# A two-helix minibinder on a fucose isomerase

The binder covers a mostly helical surface of a fucose isomerase from Chloroflexota, whose sequence here may represent just one domain. The middle of that surface is aromatic and aliphatic. A loop bearing a tryptophan borders it at one end, and a cluster of charged side chains at the other. The binder, 68 residues long, lays two helices across it.

Target sequence: MGIRVFIGGIMQGSRRDGGIDDQNYRDKIAAVLRRHLPAVEILDPWVLYPDSVAYDFERAKRTFFDLTALAGEADVLVAYLPEASMGTAIEMWSAYQTQVPIYTISPLIDNWVVMLLSTQVFPDIPAFAHFVADGGLDTVKCEGNATATG

Starting binder: HLSPEQRRARMAQFQEFYQAAREMKEALEEEIRSGNIDEEEREEVESMAENMQQFMEFLEEAMRELQQ

Every structure and outcome here is computed, so each verdict reflects a prediction and not a measurement. Each trial makes one or more swaps in the working design, the best binder so far, and is compared with it.

## The two ends of helix 1's footprint

The first trial is E31M, and predicted affinity for the target worsens. The binder's E31, on helix 1, forms a salt bridge with target K61 while lying close to the like-charged target E58. Methionine removes both the attraction and the repulsion, and the variant cannot be placed reliably. The salt bridge may be worth more than the repulsion costs.

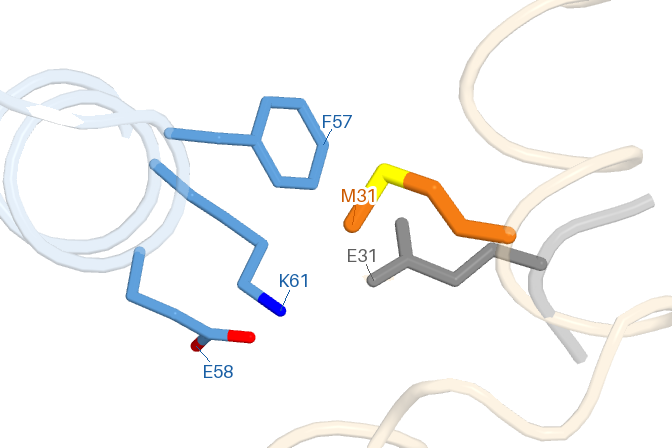
E31M beside target F57, E58 and K61, with the old side chain gray, the new one orange and target residues blue, as in all the close-ups. Each close-up shows one of several predicted models, with close polar atoms joined by dashes; some don't hold up in repeat predictions, and the text doesn't count them.

For predicted binding, R10V is harmful. Near the start of helix 1, the binder's R10 rests against target W112. Arginine offers a long aliphatic stem and a flat, charged tip, both good partners for an indole ring. Valine plausibly lacks the reach, though the variant's position is too uncertain to tell.

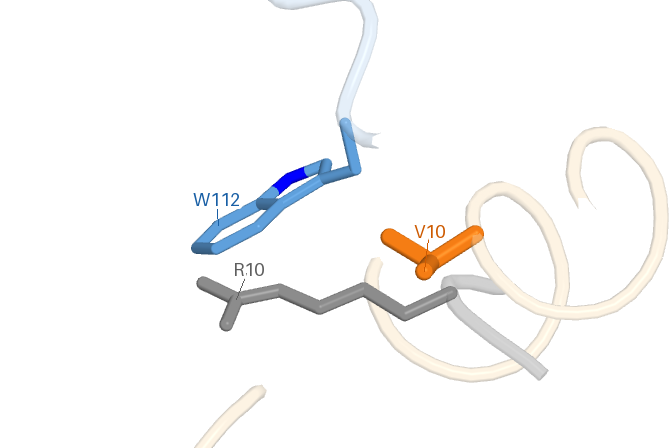
R10V with target W112.

The modelled affinity conferred by E31Y trails that of the working design. Tyrosine is polar at its tip but cannot form the salt bridge to target K61, and again no dependable complex emerges. Two quite different neutral replacements now suggest that the binder's negative charge is useful here.

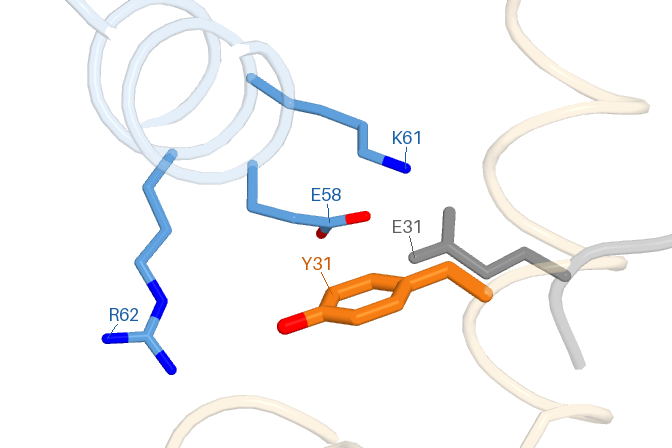
E31Y with target E58, K61 and R62.

## Helix 1 along the hydrophobic surface

Next comes F14L+M24E, and predicted affinity improves greatly. The binder's F14 touched target W112, V113 and L116, whereas leucine keeps only W112. Binder M24 lay against target F64 and I90, whereas glutamate just grazes I90. Elsewhere, binder E31 settles against target K61, and binder Q13 loses its hydrogen bond to the backbone of target D110.

These mostly reduced contacts do not explain the gain. Perhaps helix 1 seats more comfortably, but neither swap can be credited alone. Both are carried forward in the working design.

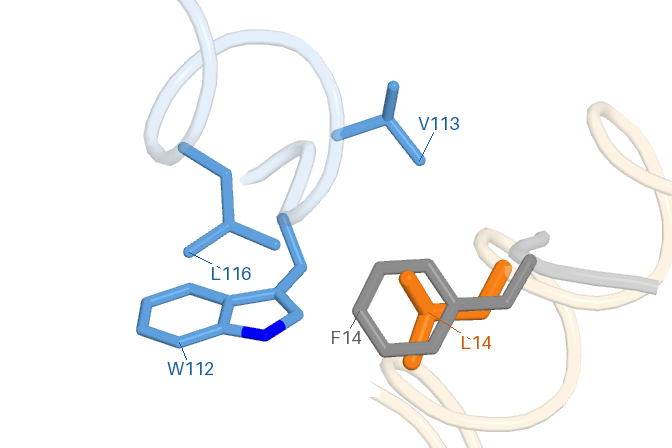
The F14L swap with target W112, V113 and L116.

For computed binding, F17V is detrimental. The binder's F17 lies against target A89 and V113, and valine keeps V113 but trades A89 for M86. Binder F55 also loses touch with target M86, and binder E31 no longer nestles against target K61. A small, branched side chain probably fills this space less well than the ring, and it is less at home in a helix.

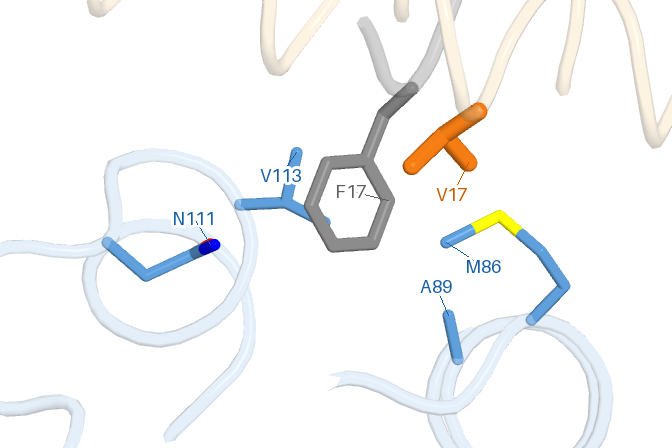
F17V with target M86, A89, N111 and V113.

## Helix 2, from the aromatic patch to the charged edge

The predicted affinity with F58L falls far below that of the working design. The binder's F58, toward the end of helix 2, sits among target W93, Y96, L116 and L117. Leucine is still hydrophobic, but the model can no longer dock the binder with confidence. I read this as a site that needs the breadth of an aromatic ring.

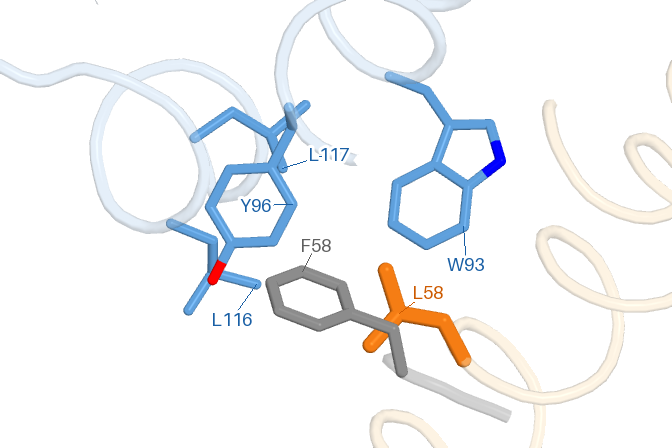
F58L with target W93, Y96, L116 and L117.

With E41Q, predicted affinity is essentially maintained. In the working design, binder E41 makes salt bridges to target K61 and R62. Glutamine only brushes R62, and binder E44 loses its own bridge to that arginine. These ion pairs seem to contribute little overall, as is common where water competes for exposed charges. The swap is not kept.

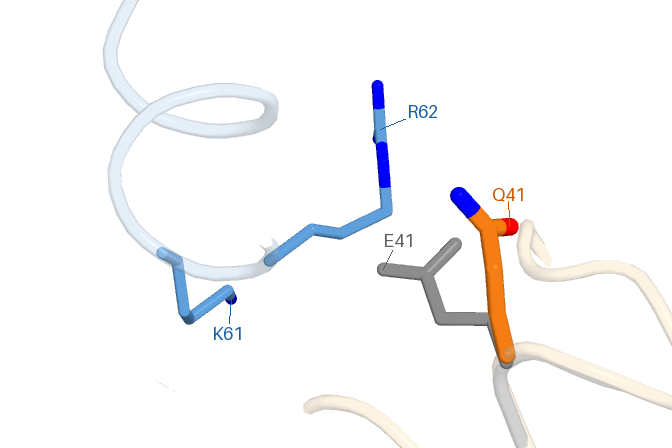
E41Q with target K61 and R62.

For modelled binding, M52F is beneficial. Binder M52 touched target I90, and phenylalanine keeps that contact while extending to target M86. Binder A21 now meets target M86 as well, and binder Q54 leans against target W93. A broad, rigid ring likely fills the space between these hydrophobic side chains better than a flexible methionine. F52 joins the working design.

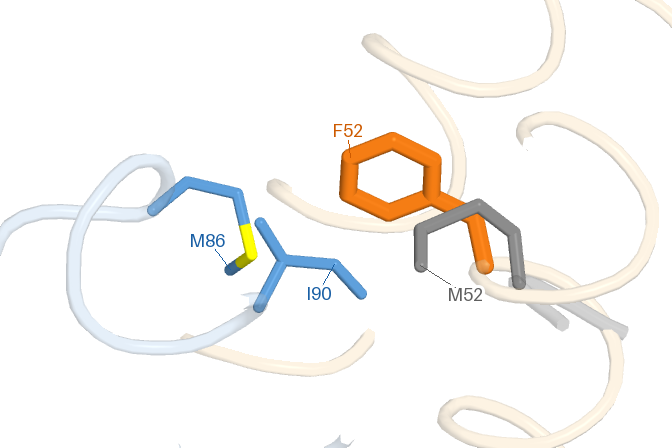
M52F with target M86 and I90.

## The central patch and the tryptophan loop

The expected affinity of Q13E+F55V lies far below that of the working design. Binder Q13 lies against target N111 and hydrogen bonds to the backbone of target W112. Binder F55 occupies the middle of the interface, touching target M86, I90, W93 and L117. Glutamate lacks the amide's hydrogen bond donor, and valine gives up much of the ring's bulk. The variant has no reliable placement, and this trial cannot apportion the loss.

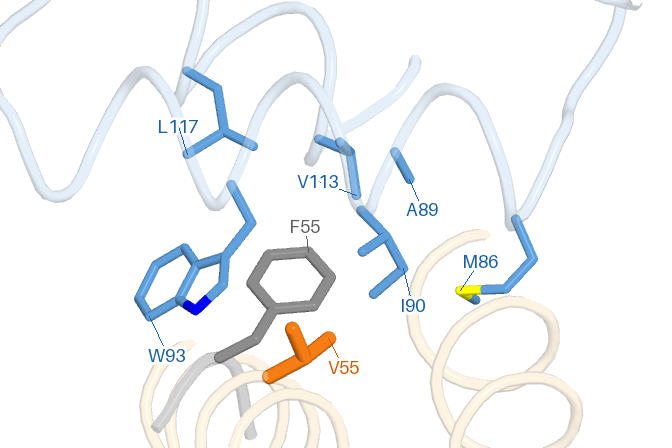
The F55V swap with target M86, A89, I90, W93, V113 and L117.

The next trial is R10E+F55Y, and predicted affinity drops sharply. Glutamate reverses the binder's charge beside target W112, whose electron-rich face suits a cation. Tyrosine keeps the ring at binder position 55 but brings a hydroxyl into largely nonpolar surroundings. Either could be costly, and the predicted complex is too uncertain to distinguish them.

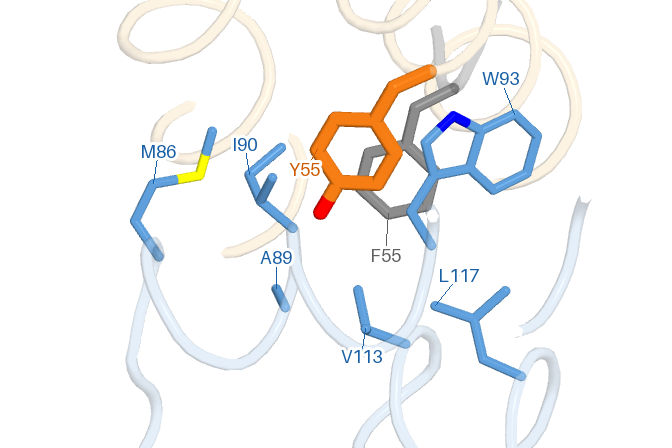
The F55Y swap with target M86, A89, I90, W93, V113 and L117.

For predicted binding, R10Q+L14F is very harmful. Glutamine shortens and neutralizes the binder side chain lying on target W112. Phenylalanine restores the starting residue at binder position 14, where leucine now touches target W112 and V113. No trustworthy arrangement results. Since R10V was unfavorable by itself, losing arginine is a suspect, so this does not prove that leucine is the better residue at 14.

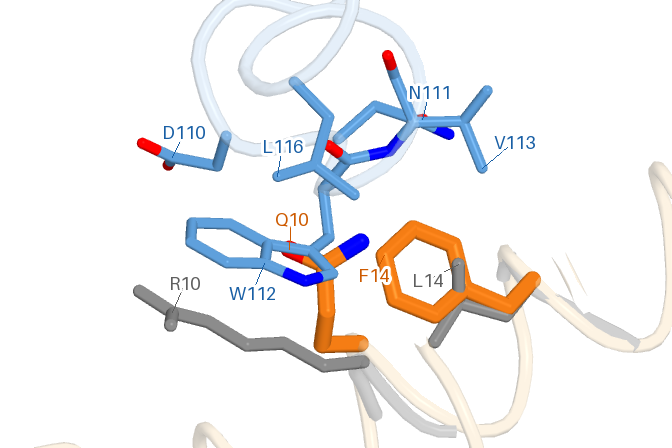
R10Q+L14F laid onto the earlier design's pose, with target D110, N111, W112, V113 and L116.

The modelled affinity of F58L, tried now with F52 present, trails the working design's by a wide margin. Binder F58 still lies among target W93, Y96, L116 and L117, and the leucine variant again cannot be positioned with any certainty. The added ring at binder position 52 apparently cannot compensate for losing this one.

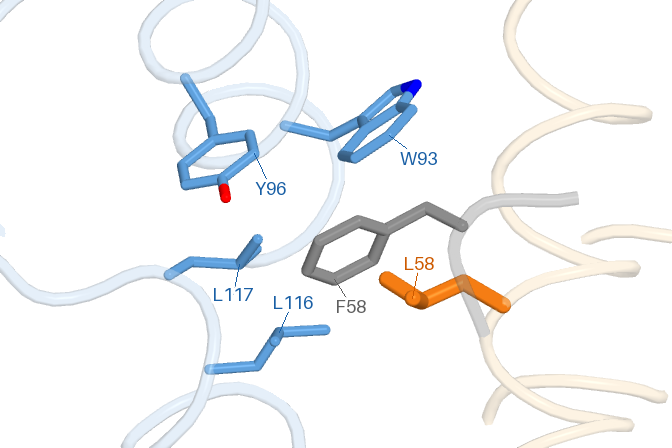
F58L with target W93, Y96, L116 and L117.

## Around target M86 and its neighbors

With A20L, computed affinity stays about the same. Binder A20 only skims target M86. Leucine makes fuller contact with it, and binder F17 picks up target A84. There is room for a larger side chain, then, but the extra contact brings no clear predicted benefit, and the working design keeps alanine.

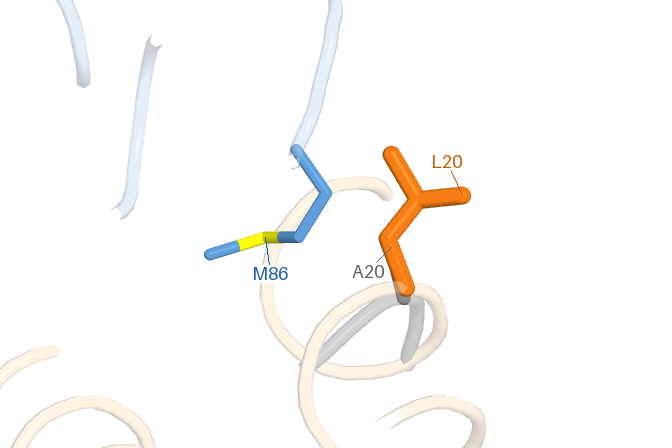
A20L with target M86.

For expected binding, E44W+F55W is severely damaging. Binder E44 lies against target F65, near the like-charged target D66. Tryptophan there would remove that repulsion but adds considerable bulk, while tryptophan at binder position 55 must fit where phenylalanine already meets target M86, I90, W93 and L117. Crowding at either site is plausible, though the model offers no firm geometry to check.

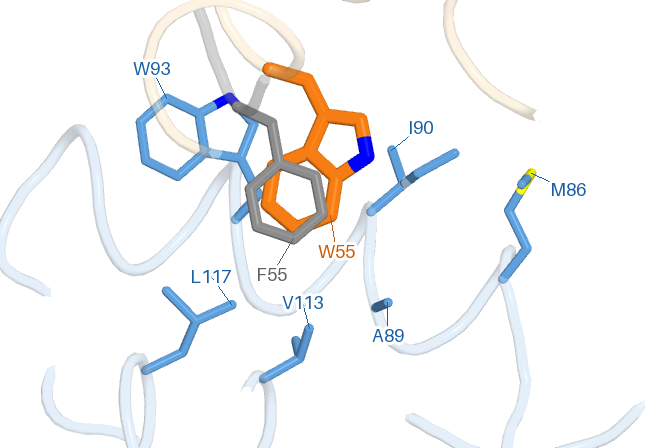
The F55W swap with target M86, A89, I90, W93, V113 and L117.

The predicted affinity conferred by F55V alone is far below that of the working design, and the binder's placement becomes unreliable. Valine presumably cannot span the target surface from M86 and I90 to W93 and L117. This swap is enough to account for the earlier result with Q13E+F55V, which leaves the effect of Q13E unknown.

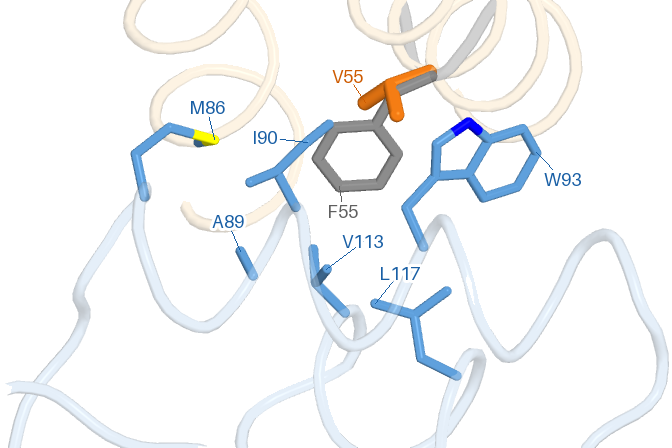
F55V laid onto the earlier design's pose, with target M86, A89, I90, W93, V113 and L117.

## Helix 1 and the charged edge

Next is R10H+E24M, and predicted affinity worsens markedly. Histidine is flat, but shorter than arginine and mostly uncharged, so it may be a poorer partner for target W112. Methionine restores the starting residue at binder position 24, where glutamate now makes only glancing contact with target M86. The complex is poorly defined, and the reversion's effect cannot be separated from the loss of R10.

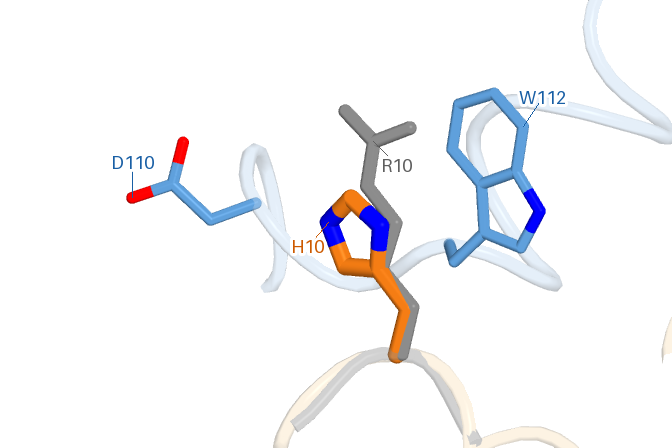
The R10H swap laid onto the earlier design's pose, with target D110 and W112.

For modelled binding, A21L+E41S is harmful. Binder A21 fits against target M86, yet the larger leucine hardly reaches it. Serine at binder position 41 trades a salt bridge with target K61, and proximity to target E58, for a hydrogen bond to target R62. Binder N51 gains a hydrogen bond to target Q97, but binder F52 and F55 lose target M86, and binder Q54 slips off target W93. Since E41Q was tolerated, I suspect leucine disturbs the core, although neither swap is tested alone.

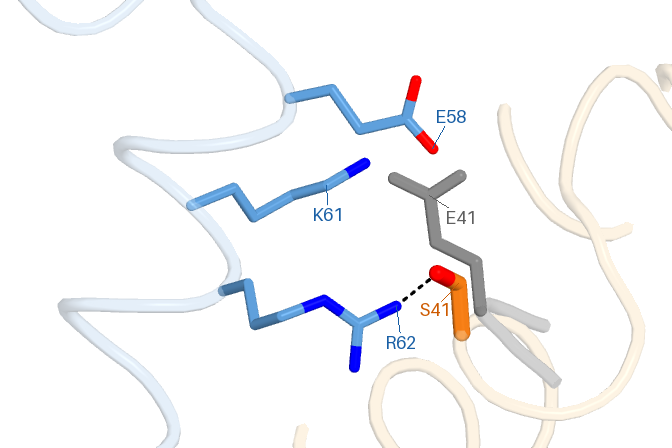
The E41S swap with target E58, K61 and R62.

The computed affinity of F17N+E31Q falls well short of the working design's, with no convincing placement. Asparagine puts a small polar group where binder F17 covers target M86, A89 and V113. Glutamine keeps the shape of binder E31 but removes the charge that pairs with target K61. Both positions were sensitive to single swaps, so both may contribute.

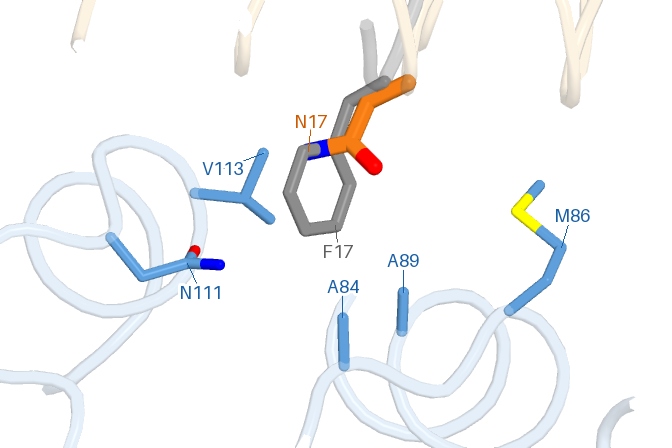
The F17N swap with target A84, M86, A89, N111 and V113.

With R10A+A20V, predicted affinity declines steeply. Alanine removes most of the binder side chain that covers target W112, and valine adds a branch at binder position 20, at the edge of target M86. The model cannot settle the binder in place. The tolerance of A20L points toward R10A as the cause, but valine favors helices less than leucine does and may share the cost.

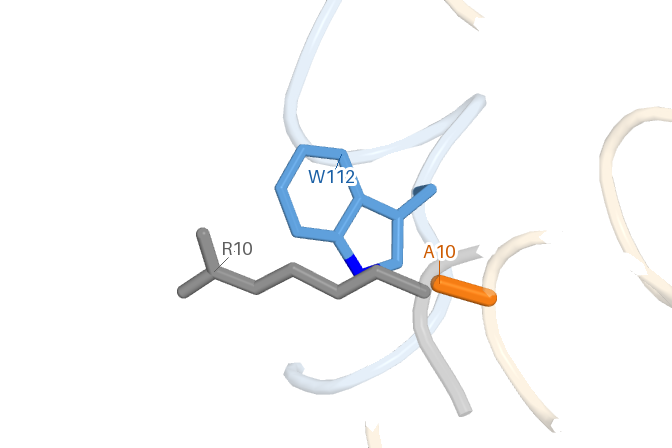
The R10A swap with target W112.

## What this surface wants

The best design overall is the starting binder with F14L+M24E+M52F. Its predicted binding is far better than at the start, and its interface is modelled with confidence.

Final binder: HLSPEQRRARMAQLQEFYQAAREEKEALEEEIRSGNIDEEEREEVESMAENFQQFMEFLEEAMRELQQ

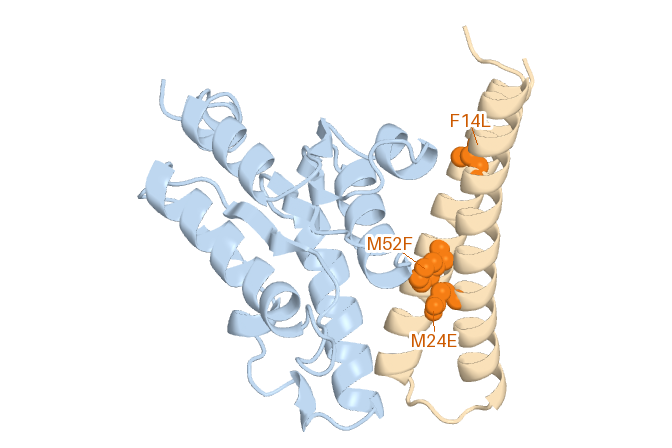
The whole final complex, with the target pale blue, the binder pale orange and the side chains that differ from the start shown as orange spheres.

Above all, the predictions favor a cluster of phenylalanines over the target's hydrophobic middle. Binder F17 covers target M86, A89 and V113, and binder F52 covers target M86 and I90. Binder F55 bridges from those last two to target W93 and L117, and binder F58 lies among target W93, Y96, L116 and L117. Smaller aliphatic side chains at 17, 55 and 58 each weaken predicted binding. Tyrosine and tryptophan at 55 also fare badly, though only in combination with other swaps.

At the ends of the interface, the predictions favor binder R10 against target W112 and binder E31 paired with target K61. Every variant that replaces either does worse, with single swaps supporting both. Binder L14 and E24 are favored as a pair, and their separate contributions remain unresolved.

There is more freedom at binder position 41, which tolerates glutamine, and at 20, which tolerates leucine, while alanine looks the safer choice at 21. Additional contacts alone are a poor guide on this surface. The predictions favor keeping the aromatic core filled, avoiding extra bulk that might displace it, and preserving R10 and E31 on either side.